# Minibinder design against a Paraburkholderia response regulatory domain-containing protein

Target sequence: MATRFRAIDGVEIAGEAEESGAALAGIDATGADVVVVDFRLTGGTGLEVLHSLAHSTSPVITIVLTNHSGAGFRQACLAAGAQYFFDKTSEFDLACDTIKRIAHERCARGLNYTGVHHV

Starting binder: MEEVMRRLRKFPPSRQYRRIRRLYRKFKHDPPALAVVRAMALAMLRGEADDEPDRYFFIRRRPQ

Folding the sequences together gives this model.
Amino acid sequence: MATRFRAIDGVEIAGEAEESGAALAGIDATGADVVVVDFRLTGGTGLEVLHSLAHSTSPVITIVLTNHSGAGFRQACLAAGAQYFFDKTSEFDLACDTIKRIAHERCARGLNYTGVHHV
Amino acid sequence: MEEVMRRLRKFPPSRQYRRIRRLYRKFKHDPPALAVVRAMALAMLRGEADDEPDRYFFIRRRPQ
Repeated sequence: MATRFRAIDGVEIAGEAEESGAALAGIDATGADVVVVDFRLTGGTGLEVLHSLAHSTSPVITIVLTNHSGAGFRQACLAAGAQYFFDKTSEFDLACDTIKRIAHERCARGLNYTGVHHV
Repeated sequence: MEEVMRRLRKFPPSRQYRRIRRLYRKFKHDPPALAVVRAMALAMLRGEADDEPDRYFFIRRRPQ
């Protein structure tokens, strides 16, 4: 997973975590544009991270990845605060495309915010 | 969701069970979050859950 993220043009992996407190601290410390949550269902507290970010002023975009979820898990994660949800087996390329687009939009929007915005 | 939690109580004590119970108590009045807890509990009941932690990757645009 991390190797494929490193291959995305225009982005870098600023850090990783395996625990929710470390994840929230790492998002803040690195200034991440995107946090990818490799959601293992019962293996961690990814929901607490989702909920905390959804109720904060953090501009980070949350993307949930999971290898298999029952019907409705996708909709539950999105409703709980994730901006994107991808199946890590069948939709990994879409996740990478989304990450690339977010990074480019944030860079371009910052550079052209006033001059191009209303054409 | 109370029925799902009752079924989980019949399993041997585990970190996964205690984690789900804590999340249920915390989010039982938050329907979107509770739906996520329900999915986690159902996965445990089906034997599909594991004890591997979630992983988090922090990704940012390259400076330039």

All structures and binding outcomes here come from computational prediction, not measurement.

## The second helix, connecting loop and strand

The first mutant puts methionine in place of binder Leu23 and aspartate in place of Glu52, and predicted binding is unchanged. Asp52, in the loop before the strand, gains a salt bridge to target Arg40, while helical Met23 loosens its contact with target Glu48. The starting binder remains the incumbent, the design each mutant is built on until one beats it.

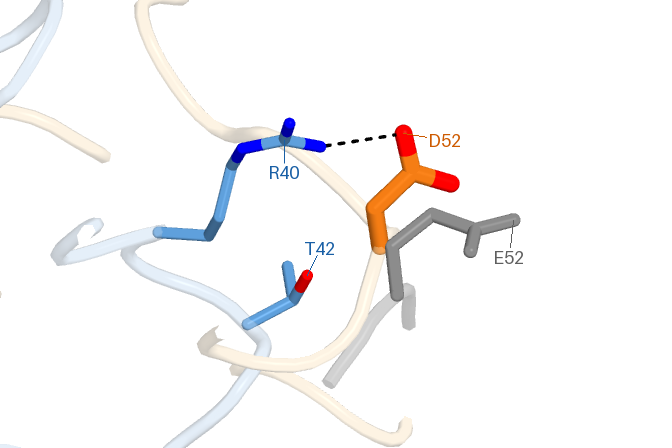
Aspartate (orange) in place of binder Glu52 (gray), with target Arg40 and Thr42 (blue). In every panel, a dashed line is a polar contact in that particular model; only those that persist from model to model count as bonds in the text.

Serine in place of Asp50 and threonine in place of Pro53 have a neutral predicted effect. These loop swaps trade contacts: Ser50 adds a backbone hydrogen bond to target Gly43, but Thr53 only brushes target Glu18, where proline rested.

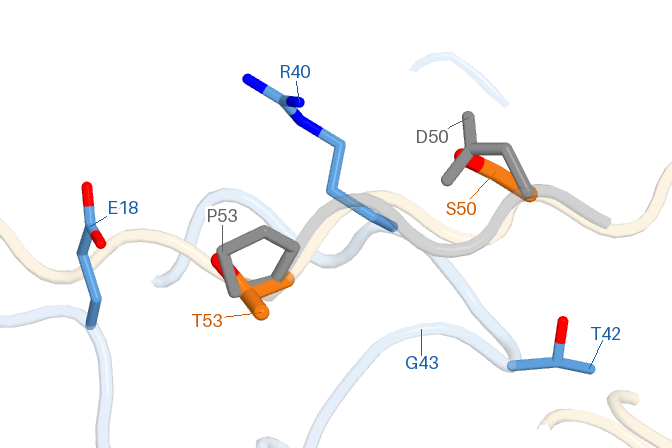
Serine and threonine in place of Asp50 and Pro53, near target Glu18, Arg40 and Gly43.

With threonine in place of Glu52 and histidine in place of Arg62, predicted affinity holds steady. Thr52 leans against target Arg40. In the tail, His62 loses contact with target Glu12 and the hydrogen bond to Val11, but keeps its backbone pairing with Gly10.

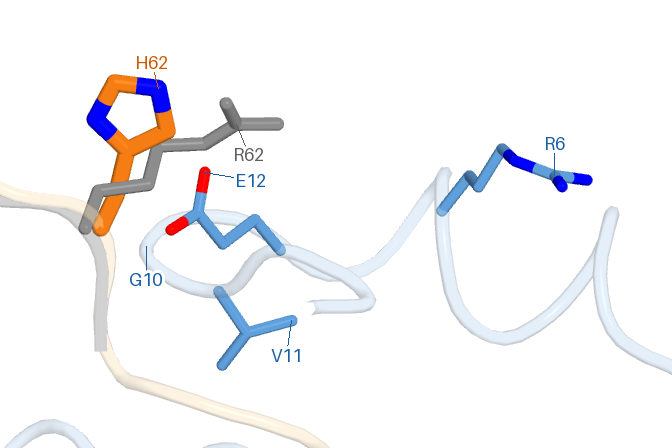
Histidine in place of Arg62, beside target Gly10, Val11 and Glu12.

Tyrosine in place of Phe57 leaves predicted binding unchanged. Either ring at this strand position lies against target Met1, Ala2, Phe5, Glu16 and Val36, so the hydroxyl seems to add little.

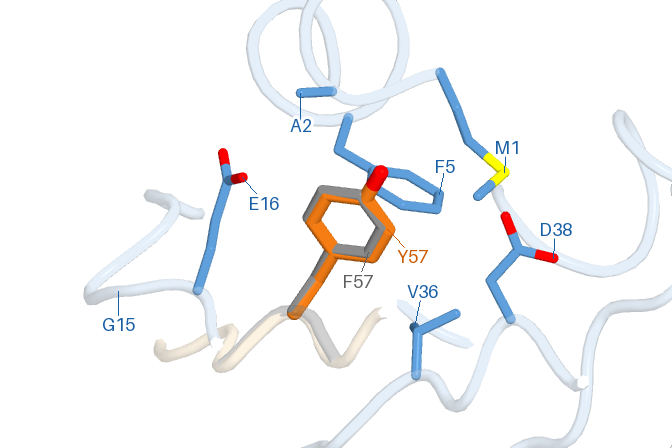
Tyrosine in place of Phe57, among target Met1, Phe5, Glu16 and Val36.

Isoleucine in place of Phe27 is predicted to impair binding. From the second helix, phenylalanine spans target Leu47, Glu48 and His51, whereas isoleucine reaches only His51. The smaller, branched side chain probably cannot cover this patch.

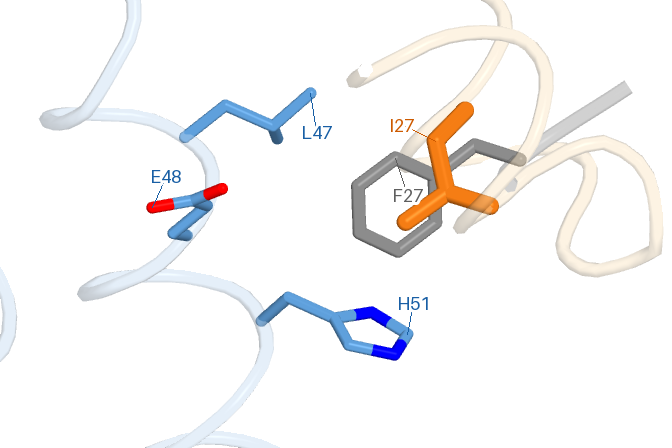
Isoleucine in place of Phe27, with target Leu47, Glu48 and His51.

The mutant with serine in place of Asp54 and arginine in place of Tyr56 comes out behind in the prediction. Ser54 loses the loop's hydrogen bonds to the backbone of target Thr45 and Gly46. On the strand, Arg56 drops target Val49 and brings a charge toward nonpolar Ala23 and Val37. Either swap could be responsible.

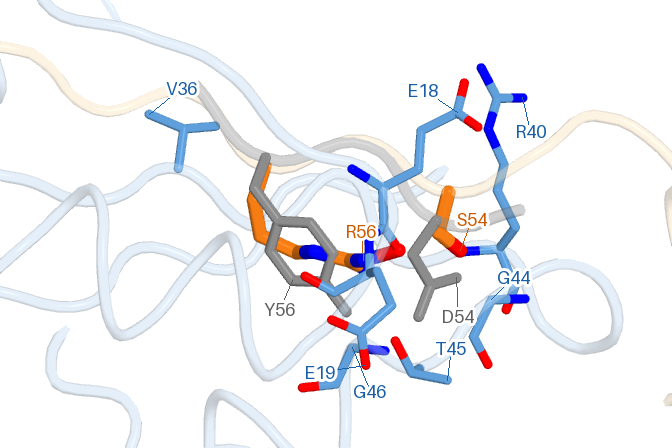
Serine and arginine in place of Asp54 and Tyr56, near target Glu18, Arg40, Thr45 and Gly46.

## Along the strand

Arginine in place of Gln16, together with serine in place of Arg55, makes no appreciable difference to predicted affinity. Helical Arg16 still touches target Thr42. Ser55 gives up the salt bridge to target Glu16 but retains backbone pairing with Asp38, suggesting that the bridge is dispensable.

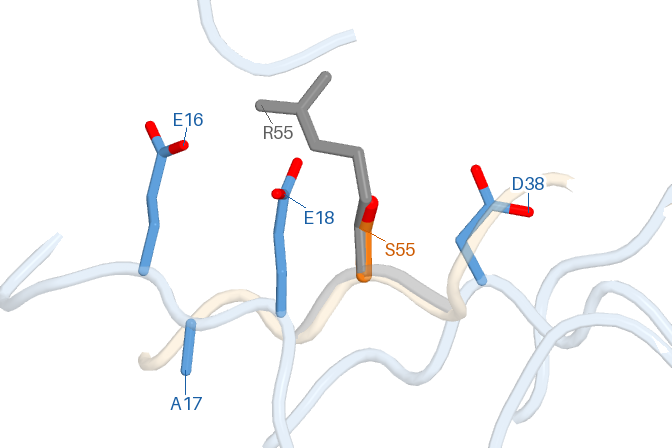
Serine in place of Arg55, near target Glu16 and Asp38.

Leucine in place of Phe58 and methionine in place of Ile59 come out level in the prediction. Leu58 loses target Glu16, Ala17 and Ala23, while Met59 adds side-chain contact with target Ile13 and Val34. Both stay hydrophobic and keep their backbone pairing, so losses and gains may cancel.

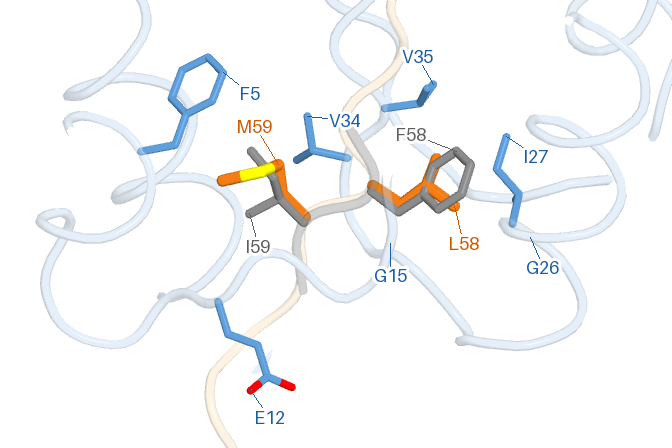
Leucine and methionine in place of Phe58 and Ile59, with target Phe5, Ile27 and Val34.

With valine in place of Tyr56 and tyrosine in place of Phe57, predicted affinity rises, and this mutant becomes the incumbent. Tyr57 keeps the old ring's contacts and was neutral alone, which points to Val56 or the combination. Valine touches less of the target, retaining Ala23, Val49 and backbone pairing with Ala17, so its contacts do not explain the gain. Its preference for strand geometry may help.

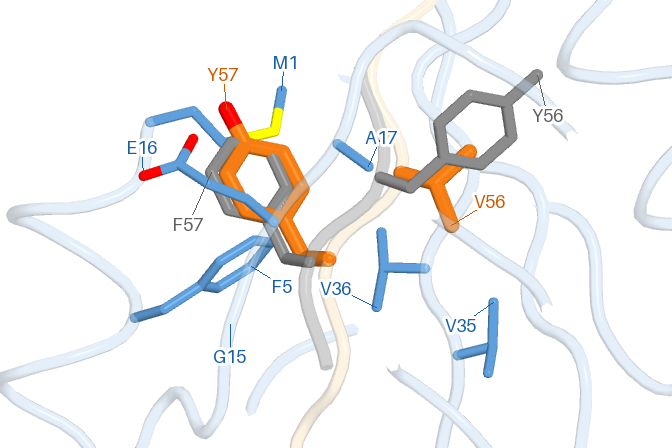
Valine and tyrosine in place of Tyr56 and Phe57, near target Phe5, Ala17 and Val36.

Asparagine in place of Arg55 leaves predicted binding where it was, and is not kept. Salt bridges to target Glu16 and Glu18 give way to a hydrogen bond with Glu16, while backbone pairing with Asp38 persists. As with serine, the charge appears optional.

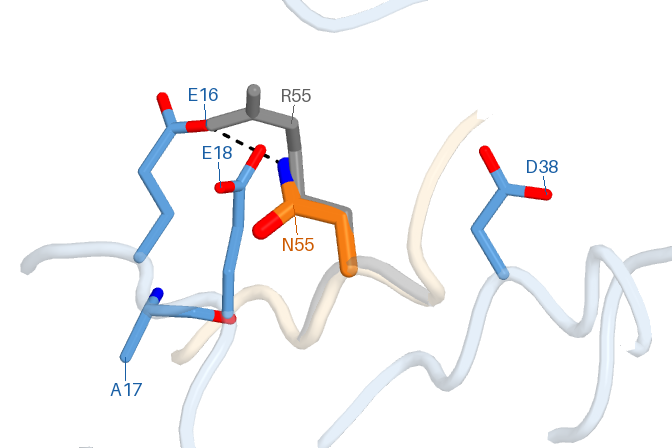
Asparagine in place of Arg55, beside target Glu16, Glu18 and Asp38.

Threonine in place of Arg19 and leucine in place of Ile59 are predicted to improve binding, and both carry forward. Helical Thr19 stays against target Gly43 but loses the hydrogen bond to Thr42. Leu59 exchanges target Val11 for Ile13 while keeping Phe5 and Ile99. Leucine may fit this hydrophobic cluster better, though neither swap is tested alone.

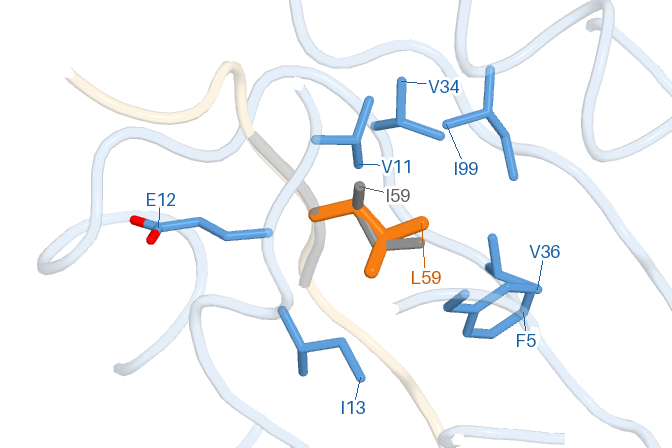
Leucine in place of Ile59, among target Phe5, Val11, Ile13 and Ile99.

## The helical face and its neighboring loop and strand

For tyrosine in place of binder Val36, the predicted effect is negative. Valine, on the third helix, nestles against target Leu47, Ala76 and Cys77. Tyrosine keeps Leu47 but trades the others for target Phe39 and Phe73, perhaps because the ring is too large for valine's niche.

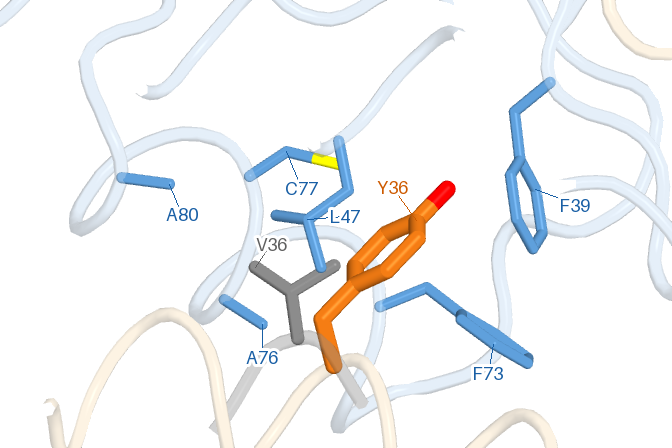
Tyrosine in place of binder Val36, with target Phe39, Leu47, Phe73, Ala76 and Cys77.

Glutamate in place of Tyr57 and tyrosine in place of Arg60 reduce predicted binding. Glu57 sheds contacts with target Met1, Ala2 and the Val36 side chain, and puts negative charge near target Glu16. Tyr60 loses the salt bridge to target Glu12 and the hydrogen bond to Thr30. Both strand swaps plausibly carry a cost.

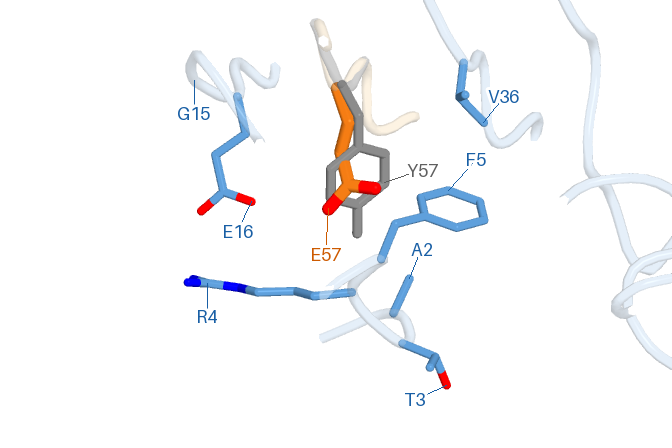
Glutamate in place of Tyr57, near target Phe5, Glu16 and Val36.

With methionine in place of Lys26 and proline in place of Ala33, predicted affinity falls sharply. Met26 settles against target Glu48, while Pro33 loses alanine's faint contact with target Leu47 and His51. Binder Gln16, Thr19 and Leu23 also lose contacts. A proline directly after binder Pro32 might shift the helices, but the lysine's loss could matter too.

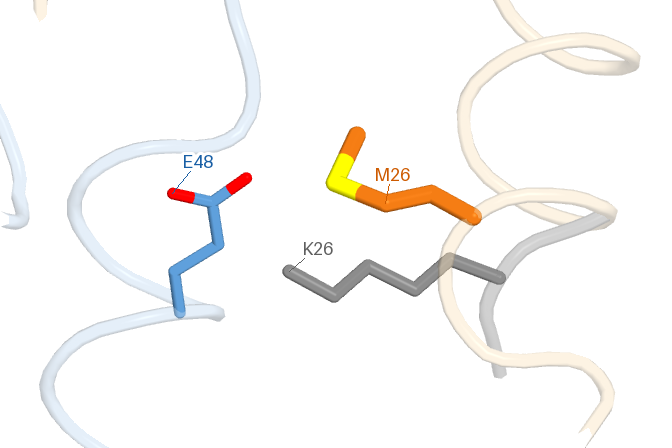
Methionine in place of Lys26, beside target Glu48.

Proline in place of Gln16 and leucine in place of Asp30 come out far behind in the prediction. In the incumbent, Gln16 touches target Thr42 and loop residue Asp30 hydrogen bonds to target His51. The mutant cannot be placed reliably, so its contacts are unknown. Proline may disturb the second helix, and leucine's side chain cannot hydrogen bond.

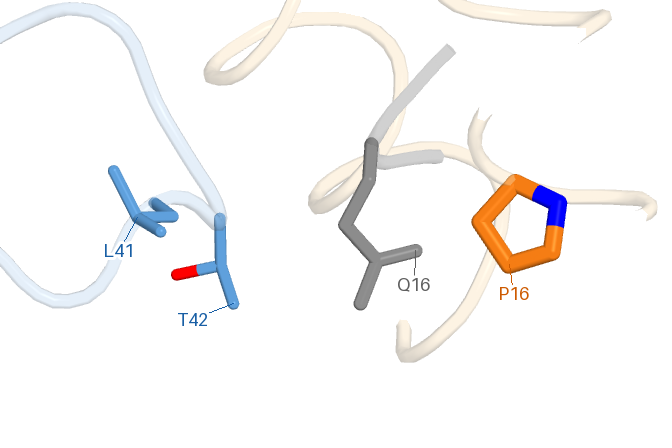
Proline in place of Gln16, overlaid on the incumbent's pose near target Leu41 and Thr42.

Arginine in place of Pro32 improves predicted binding and joins the incumbent. Near the start of the third helix, proline touches only target Ala80, while the longer arginine also reaches Ala79. New hydrogen bonds link binder Asp30 to target His55 and binder Glu48 to target His68. Arg32 forms no salt bridge, so the benefit may come from reach or a reseated helix.

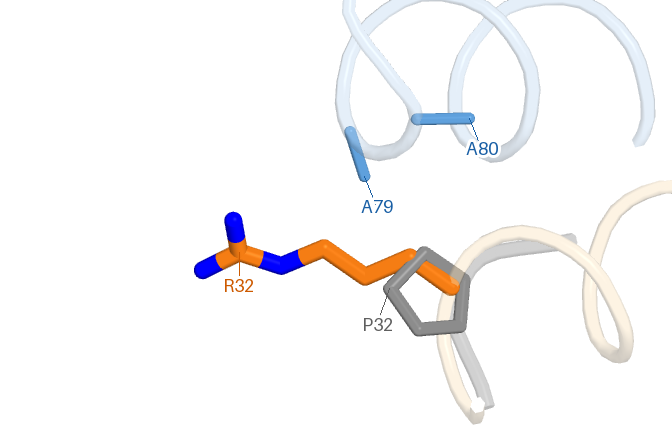
Arginine in place of Pro32, beside target Ala79 and Ala80.

Isoleucine in place of Leu23 and asparagine in place of binder Val36 are predicted to impair binding severely. Ile23 keeps leucine's contact with target Gly44. Asn36 loses target Cys77 and sets a polar amide against Leu47 and Ala76. Burying that amide is a likely cost, although isoleucine also suits helices less well than leucine.

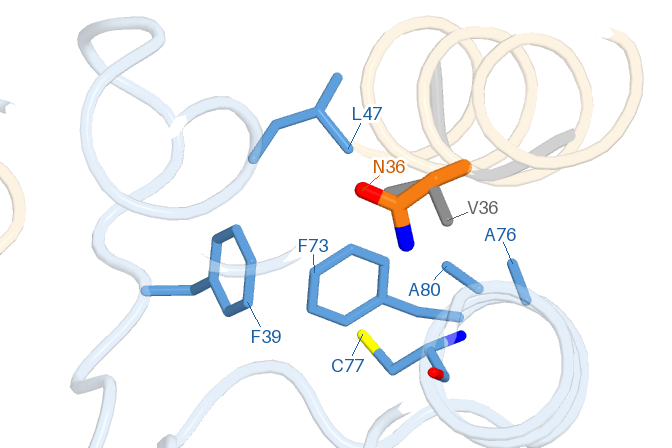
Asparagine in place of binder Val36, with target Leu47, Ala76 and Cys77.

Lysine in place of Asp54 has a strongly negative predicted effect. The loop aspartate hydrogen bonds to the backbone of target Arg40, Leu41 and Gly46, a job well suited to a short carboxylate. Lysine loses those bonds and brings positive charge close to Arg40, probably turning an anchor into a repulsion.

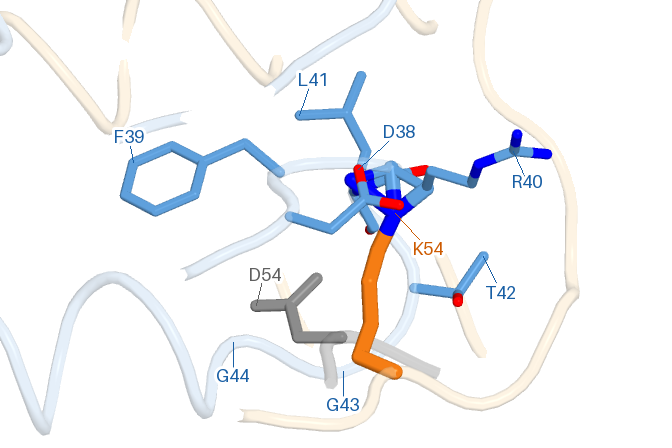
Lysine in place of Asp54, near target Phe39, Arg40 and Leu41.

## The whole interface

The best design comes out far ahead of the start in the prediction. It carries threonine in place of Arg19, arginine in place of Pro32, valine in place of Tyr56, tyrosine in place of Phe57 and leucine in place of Ile59.

Final binder: MEEVMRRLRKFPPSRQYRTIRRLYRKFKHDPRALAVVRAMALAMLRGEADDEPDRVYFLRRRPQ

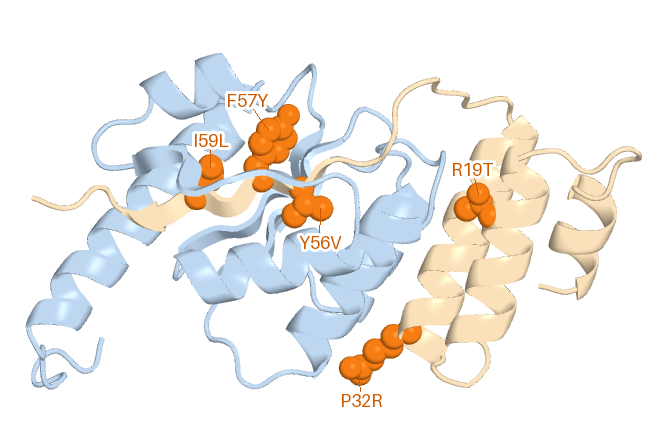
The final complex, with the target pale blue, the binder pale orange and the changed side chains as orange spheres.

The predictions favor a binder strand, residues 55 to 61, that pairs with target backbone on both sides and has a hydrophobic middle: compact valine at 56, an aromatic ring at 57, and nonpolar side chains such as phenylalanine at 58 and leucine at 59. Binder Arg60 seems worth keeping opposite target Glu12, while position 55 tolerates neutral polar residues.

In the preceding loop, they favor Asp54 for its hydrogen bonds to target backbone, with more freedom at 50, 52 and 53. On the helices, they favor a broad ring at 27, arginine over proline at 32, and a small hydrophobic side chain at 36 facing target Leu47.

They disfavor positive charge at binder position 54 and bulk at 36. Paired swaps also suggest, less firmly, avoiding a polar residue at 36, arginine at 56, glutamate at 57, and proline at 16 or 33.